The target is a VRR-NUC domain-containing protein from an uncultured Paraglaciecola species.

Target sequence: MLTEAQEQKAVAQYLDYTGLLWCHVPNGGKRNKIIAANLKREGAKAGVPDILIFEPVHKFVGTAIELKIQKGGRLSEPQKEWLQALQDRNWCTRVCNGADYAIQVIKELYGV

Starting nanobody, numbered sequentially along the chain: QVQLQESGGGLVQPGGSLRLSCSASGSNFRHYNFGWYRQALGKQRELVANITFLGKTDYIDSVKGRFTISRDNAKNMVYLQMNSLKPEDTAVYFCNAVRSAYENSDDAEDYWGQGTQVTVSS

Structure prediction before any mutation:
């Protein structure tokens, strides 16, 4: 039912309410080739998780969430590589199908 | 990837105790959820106990109060303490791991050990 952008907006509204230090990494969406090439040269990288929370929790240094629509879907290889690399660096990583599940995960981790 | 090896199975009298161990090799132990499953002769493999990467545990009703799952992130070990054993607990016990990141994901992948036999003789 919800689009990926609608799911992301719902999580963003929740996270803003919590006061946690976080950001969205906007790697999705369709862009013209010139804009996409410039962003890549500026350091945009494929597969970075959608949500980064810069708050230590449960001996992890931070939390990264890959947000999918509620229906779910397979991860791309760059997405899998980013999740593994973050785990190697002691980040908590979660793949969340839908905003409601993502919010539940954030509540469980941070007690918010 | 993670590789799992169970140990601690054996023959025990009813009412006795055993402690199963699961050694996990590979990196990122703290990022996995672990479970113990068992498979009795002629039956399907069933979940017995689960422990999440945050340490939250869950058990099937038939073992509650008798079995305790635990993990030691420093030693990369998962344990199943089995007390008050009954003949119906006889089975091959398997350690299972799933990366916590993929707990509710289409990309979830289970890792299994070879199993250890537990026999509770009458």
């Amino acid at each position: 039912m919800l689009t990926e952008a609608q799911e992301q907006k719902a999580v963003a509204q929740y996270l803003d309410y919590t006061g946690l230090l976080w950001c969205h990494v906007p790697n999705g969406g369709k862009r013209n080739k010139i804009i996409a090439a410039n962003l890549k040269r500026e350091g945009a990288k494929a597969g970075v998780p959608d949500i980064l929370i810069f708050e230590p929790v449960h001996k992890f240094v931070g939390t990264a969430i890959e947000l999918k629509i509620q229906k779910g879907g397979r991860l791309s290889e760059p997405q899998k590589e980013w999740l593994q690399a973050l785990q190697d660096r002691n980040w908590c990583t979660r793949v969340c199908n839908g905003a409601d599940y993502a919010i539940q995960v954030i509540k469980e981790l941070y007690g918010v | 990837q993670v590789q799992l090896q169970e140990s601690g199975g054996g023959l025990v009298q009813p009412g006795g105790s055993l402690r199963l161990s699961c050694s996990a090799s590979g990196s990122n132990f703290r990022h996995y959820n672990f479970g113990w499953y068992r498979q009795a002769l002629g039956k399907q493999r069933e979940l017995v106990a689960n422990i999440t990467f945050l340490g939250k545990t869950d058990y099937i009703d038939s073992v509650k109060g008798r079995f305790t799952i635990s993990r030691d992130n420093a030693k990369n070990m998962v344990y199943l303490q089995m007390n008050s054993l009954k003949p119906e607990d006889t089975a091959v016990y398997f350690c299972n791991a799933v990366r916590s990141a993929y707990e509710n994901s289409d990309d979830a992948e289970d890792y299994w050990g070879q199993g250890t036999q537990v026999t509770v003789s009458s």

All structures here are computed models, and the binding outcomes are predicted from them rather than measured.

## Mutant 1: F53M

If the binder undergoes F53M, its complex with the target is predicted to form far less readily. In the starting design, F53 in CDR2 rests against target F60 and C92. Methionine is hydrophobic too, but the mutant has no reliable placement on the target, suggesting that a flexible chain substitutes poorly for the flat ring. The starting design remains the parent sequence.

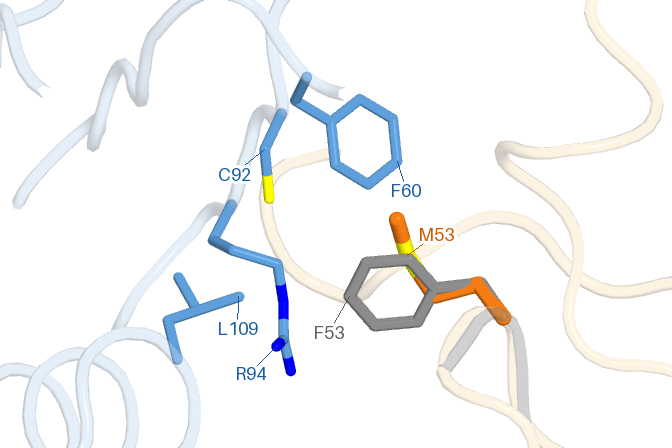
F53M laid onto the parent pose, with the old side chain gray, the new one orange, and target F60, C92, R94 and L109 blue. Only one of the repeated predictions is pictured each time, with dashes for its possible hydrogen bonds; the discussion ignores those that don't recur across predictions.

## Mutant 2: F53Y/G55D

If F53Y/G55D is tested, it is expected to come out far behind the parent sequence. Tyrosine adds a hydroxyl to the ring that meets target F60 and C92, while aspartate puts a charge at a CDR2 position with no consistent target contact. The modeled pose is too uncertain to show whether either substitution or their combination is responsible, and the mutant is set aside.

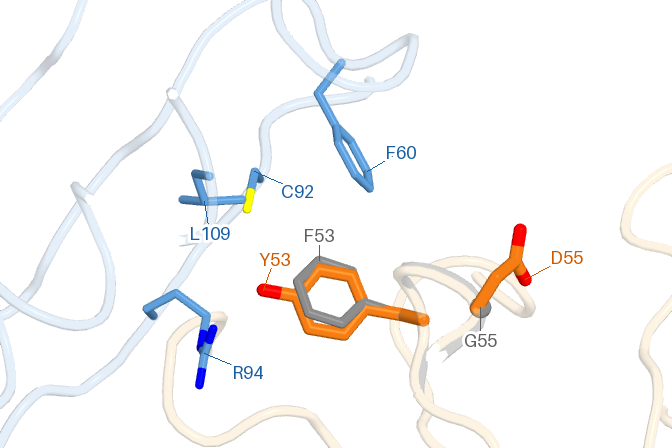
F53Y/G55D laid onto the parent pose, beside target F60, C92, R94 and L109.

## Mutant 3: R30D/S105W

The binder receives R30D/S105W, and the predicted outcome is a steep decline in binding. In the parent sequence, R30 in CDR1 lies against target F60 and hydrogen-bonds to N90, while S105 in CDR3 touches target V95. Either the charge reversal or the much bulkier indole could disrupt these contacts, but no dependable pose emerges to distinguish them. Neither is kept.

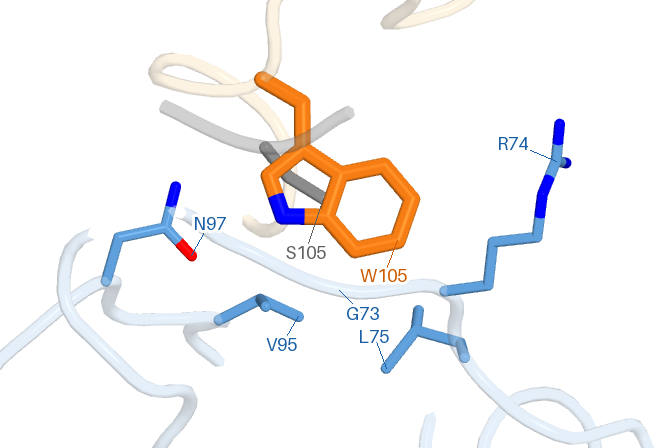
S105W with target G73, R74, L75, V95 and N97.

## Mutant 4: H31T

With H31T, the complex is predicted to form far less readily, so histidine stays. H31 in the binder's CDR1 contacts target F60 and Q87 and hydrogen-bonds to the Q87 backbone. The mutant cannot be placed with confidence. A short, branched threonine probably cannot supply both the ring's packing surface and its reach.

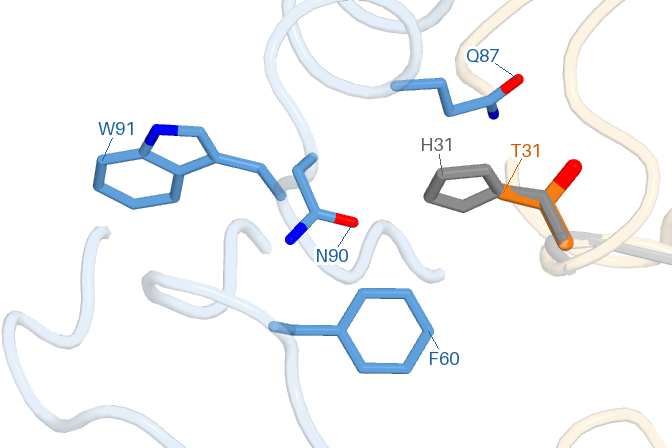
H31T laid onto the parent pose, near target F60, Q87, N90 and W91.

## Mutant 5: F53I/Y102F

F53I/Y102F is expected to fall far behind the parent sequence and is dropped. Isoleucine removes the ring facing target F60 and C92. Phenylalanine removes the hydroxyl from binder Y102, a CDR3 residue nestled against target L75, L83 and V95. The mutant's pose is unresolved, and although losing the ring at 53 might suffice, the effect of Y102F alone is unknown.

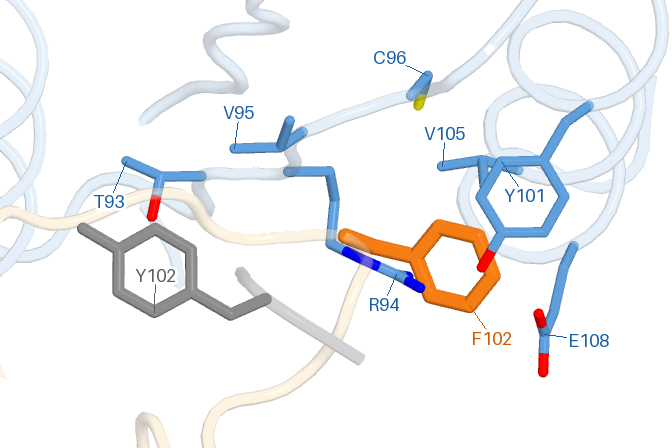
Y102F laid onto the parent pose, with target residues including T93, R94, V95 and Y101.

## Mutant 6: F53L

The substitution is F53L, and the computed outcome is a large decline in binding. Leucine, like methionine, offers hydrophobic bulk for target F60 and C92 yet yields no trustworthy pose. These two single substitutions suggest that the patch needs an aromatic shape as well as a nonpolar surface. The parent sequence keeps F53.

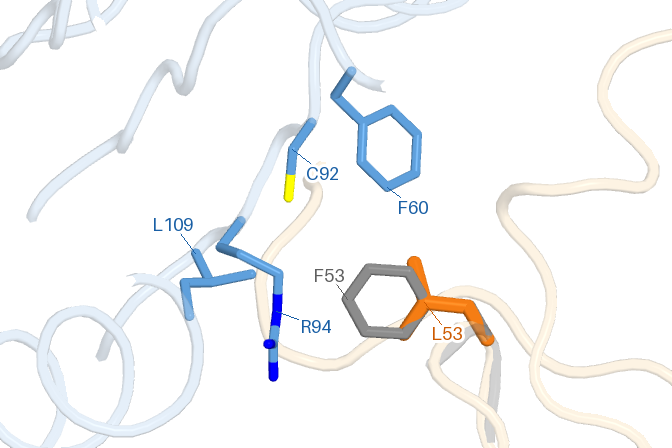
F53L laid onto the parent pose, beside target F60, C92, R94 and L109.

## Mutant 7: A108R

If the binder undergoes A108R, the complex is predicted to form more readily. Neither alanine nor arginine at this CDR3 position holds a steady contact with the target, but nearby binder D106 now rests against target G73. The benefit may be indirect, through loop shape or a less negative charge on this acidic loop. A108R enters the parent sequence.

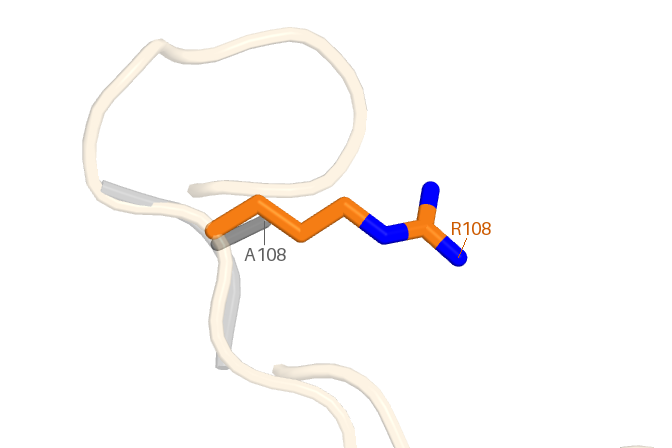
A108R, with no target residue close enough to be drawn.

## Mutant 8: N28S/F53P

If N28S/F53P is tested, it is predicted to trail the parent sequence by a wide margin. Binder N28 in CDR1 hydrogen-bonds to target Q84 and D88, which a shorter serine may not reach. Proline takes the aromatic ring away from target F60 and C92 and constrains the CDR2 backbone. With no settled pose, the loss cannot be apportioned, and both are discarded.

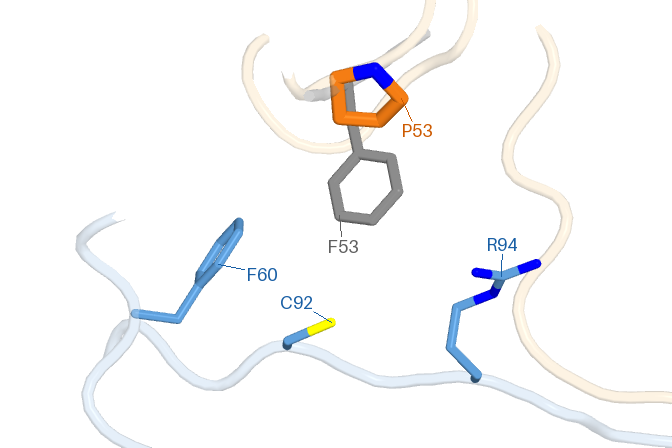
F53P laid onto the parent pose, near target F60, C92 and R94.

## Mutant 9: D106S

The binder receives D106S, and predicted binding is essentially unchanged. D106 in CDR3 touches target G73 and hydrogen-bonds to its backbone. Serine gives up that bond but contacts both G73 and R74, while binder Y102 loses touch with target L75. The trade appears roughly even, suggesting that the carboxylate is dispensable. The parent sequence retains D106.

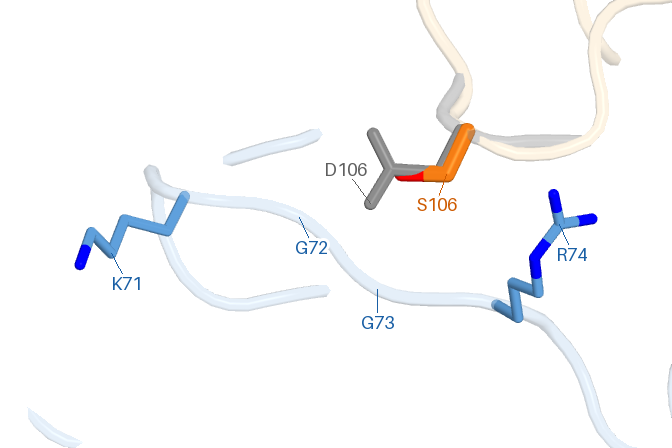
D106S with target K71, G72, G73 and R74.

## Mutant 10: D107H

With D107H, the complex is expected to form less readily. D107 in the binder's CDR3 makes a salt bridge with target K80, hydrogen-bonds to the L75 backbone and lies against R74 and L75. Histidine preserves only the L75 packing, and neighboring binder D106 loses its hold on target G73. This basic patch seems to prefer a negative partner, and aspartate stays.

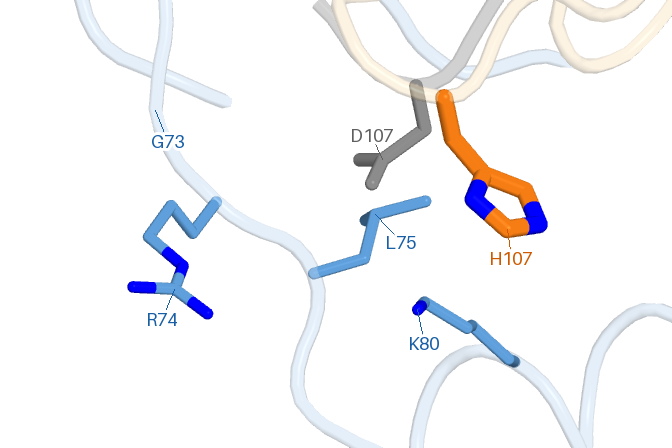
D107H with target G73, R74, L75 and K80.

## Mutant 11: R30Q/G55D

R30Q/G55D is predicted to come out ahead of the parent sequence. Binder R30 leans on target F60 and hydrogen-bonds to N90, whereas glutamine only grazes them. In CDR2, D55 gains a hydrogen bond to target H58 where glycine had no lasting contact, and binder D106 adds a backbone hydrogen bond to target R74. The new bonds may outweigh the weakened CDR1 contacts, though neither substitution is tested alone. Both are carried forward.

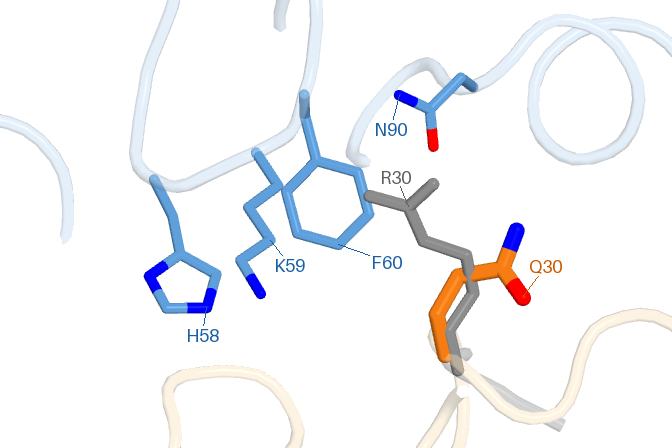
R30Q with target H58, K59, F60 and N90.

## Mutant 12: F53Y/L54M

CDR2 receives F53Y/L54M, and the predicted outcome for binding is an improvement. Y53 keeps the ring against target F60 and C92, extends its packing to R94 and L109, and hydrogen-bonds to R94. Binder M54 meets target H58 and L109 as leucine did, while binder D106 loses its backbone bond to target R74. Both substitutions join the parent sequence.

Tyrosine's added contacts are a plausible cause, but its contribution is not isolated. Y53 and D55 fare very poorly together in mutant 2, so their value apparently depends on the rest of the binder, which now includes Q30, M54 and R108.

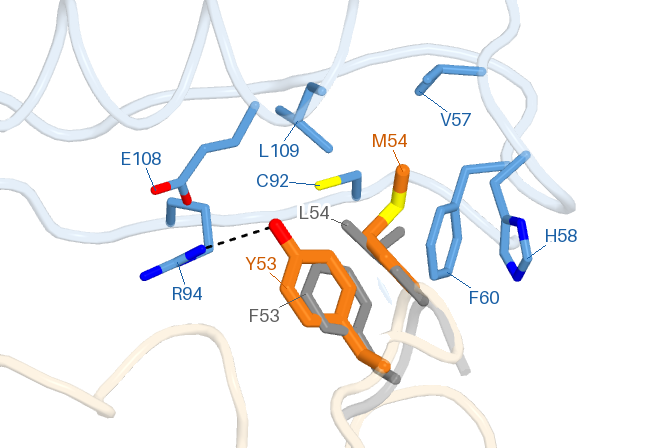
F53Y/L54M with target residues including H58, F60, C92, R94 and L109.

## Mutant 13: A101Q

If the binder undergoes A101Q, the complex is predicted to form less readily. A101 in CDR3 sits against target T93 and shares a backbone-to-backbone hydrogen bond with V95. Glutamine keeps both and adds hydrogen bonds to target Q87 and T93. Binder M54 also reaches target F60, and binder R99 bonds to target Q84. However, binder Y102 loses contact with target L83, so the larger side chain may disturb packing worth more than these gains. Alanine is retained.

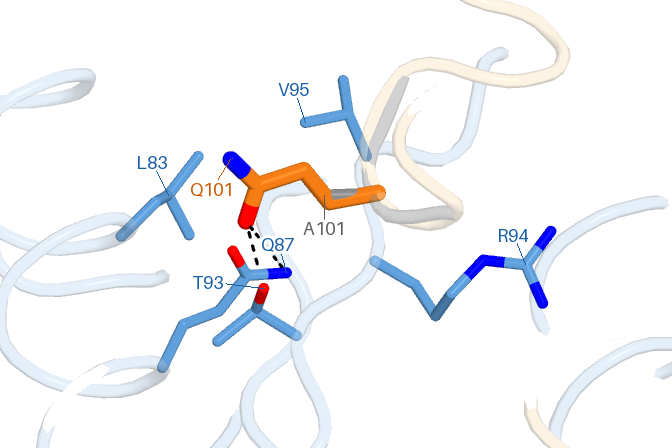
A101Q with target L83, Q87, T93, R94 and V95.

## Mutant 14: H31N/N104W

If H31N/N104W is tested, it is expected to land far behind the parent sequence. Binder H31 now contacts target F60, Q87 and N90 and still bonds to the Q87 backbone. N104 in CDR3 touches target Y101 and hydrogen-bonds through its backbone to target N97. The mutant finds no convincing pose. Losing the histidine ring would fit the H31T result, but tryptophan's bulk could also contribute, and neither is adopted.

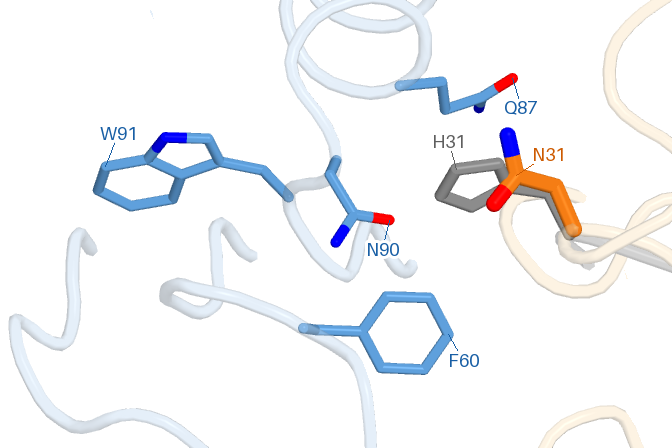
H31N laid onto the parent pose, near target F60, Q87, N90 and W91.

## Mutant 15: A101Y

The substitution is A101Y, and the modeled outcome is a sharp decline in binding. Tyrosine spreads across target L83, Q87, T93, R94 and V95, and binder M54 and R99 gain the same contacts as with A101Q. But the backbone bond to target V95 disappears, binder S100 loses its backbone bond to target R94, and binder Y102 leaves target L83 and V95. The ring probably pries CDR3 away from the target strand. The parent sequence keeps A101.

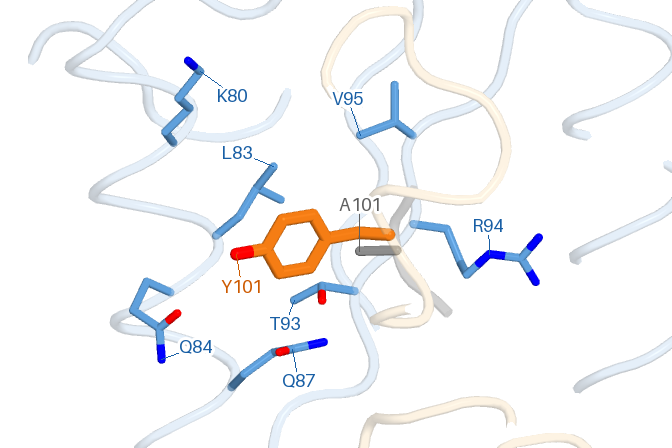
A101Y with target residues including L83, Q87, T93, R94 and V95.

## Mutant 16: R99N

With R99N, the complex is predicted to form more readily. Asparagine at this CDR3 position preserves arginine's hydrogen bond to target Q87 without its packing there. Binder D107 gains packing against target K80, while both it and binder Y102 cease to pack against target L75. A compact, neutral side chain may let the loop settle differently, but the contacts do not clearly explain the gain. R99N is kept.

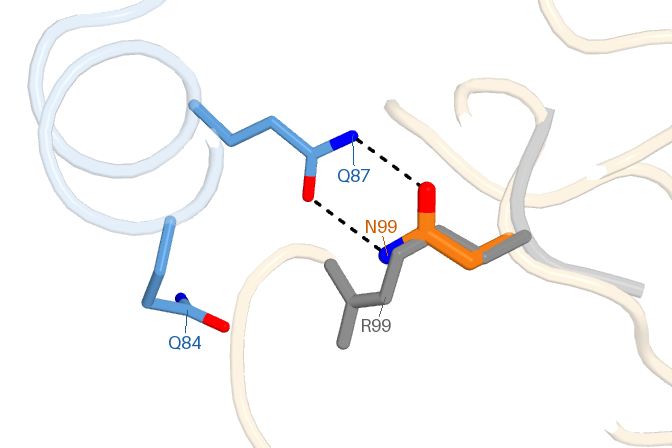
R99N with target Q84 and Q87.

## The resulting design

The best design overall carries R30Q/F53Y/L54M/G55D/R99N/A108R. It is predicted to bind far better than the starting nanobody, and its interface is modeled with confidence.

Final sequence: QVQLQESGGGLVQPGGSLRLSCSASGSNFQHYNFGWYRQALGKQRELVANITYMDKTDYIDSVKGRFTISRDNAKNMVYLQMNSLKPEDTAVYFCNAVNSAYENSDDREDYWGQGTQVTVSS

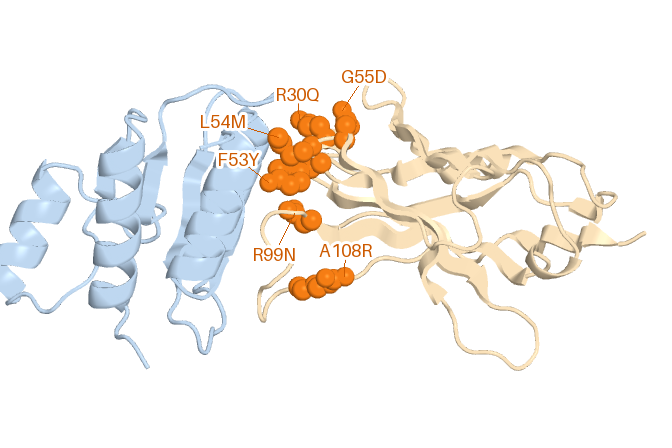
The final complex, with the target pale blue, the binder pale orange and the side chains that differ from the start as orange spheres.

## What the target wants

The predictions favor two binder rings around target F60: histidine at 31, which also bonds to the target's Q87 backbone, and an aromatic residue at 53. Tyrosine there adds a bond to target R94, though it succeeds only in the later background. Alongside it, the favored design has a hydrophobic residue at 54 against target H58 and L109, and aspartate at 55, which bonds to H58 and forms a salt bridge with target K59.

In CDR3, the models favor a small alanine at 101, preserving backbone bonds to target R94 and V95 and the packing of binder Y102 against target L83 and V95. They prefer aspartate at 107, which in the final complex forms salt bridges with target R74 and K80. Asparagine is preferred to arginine at 99, arginine at 108 seems to help indirectly, and 106 tolerates serine.

The predictions argue against nonaromatic residues at binder position 53, replacing H31, removing the charge at 107, and enlarging 101, even when the larger side chain adds contacts of its own.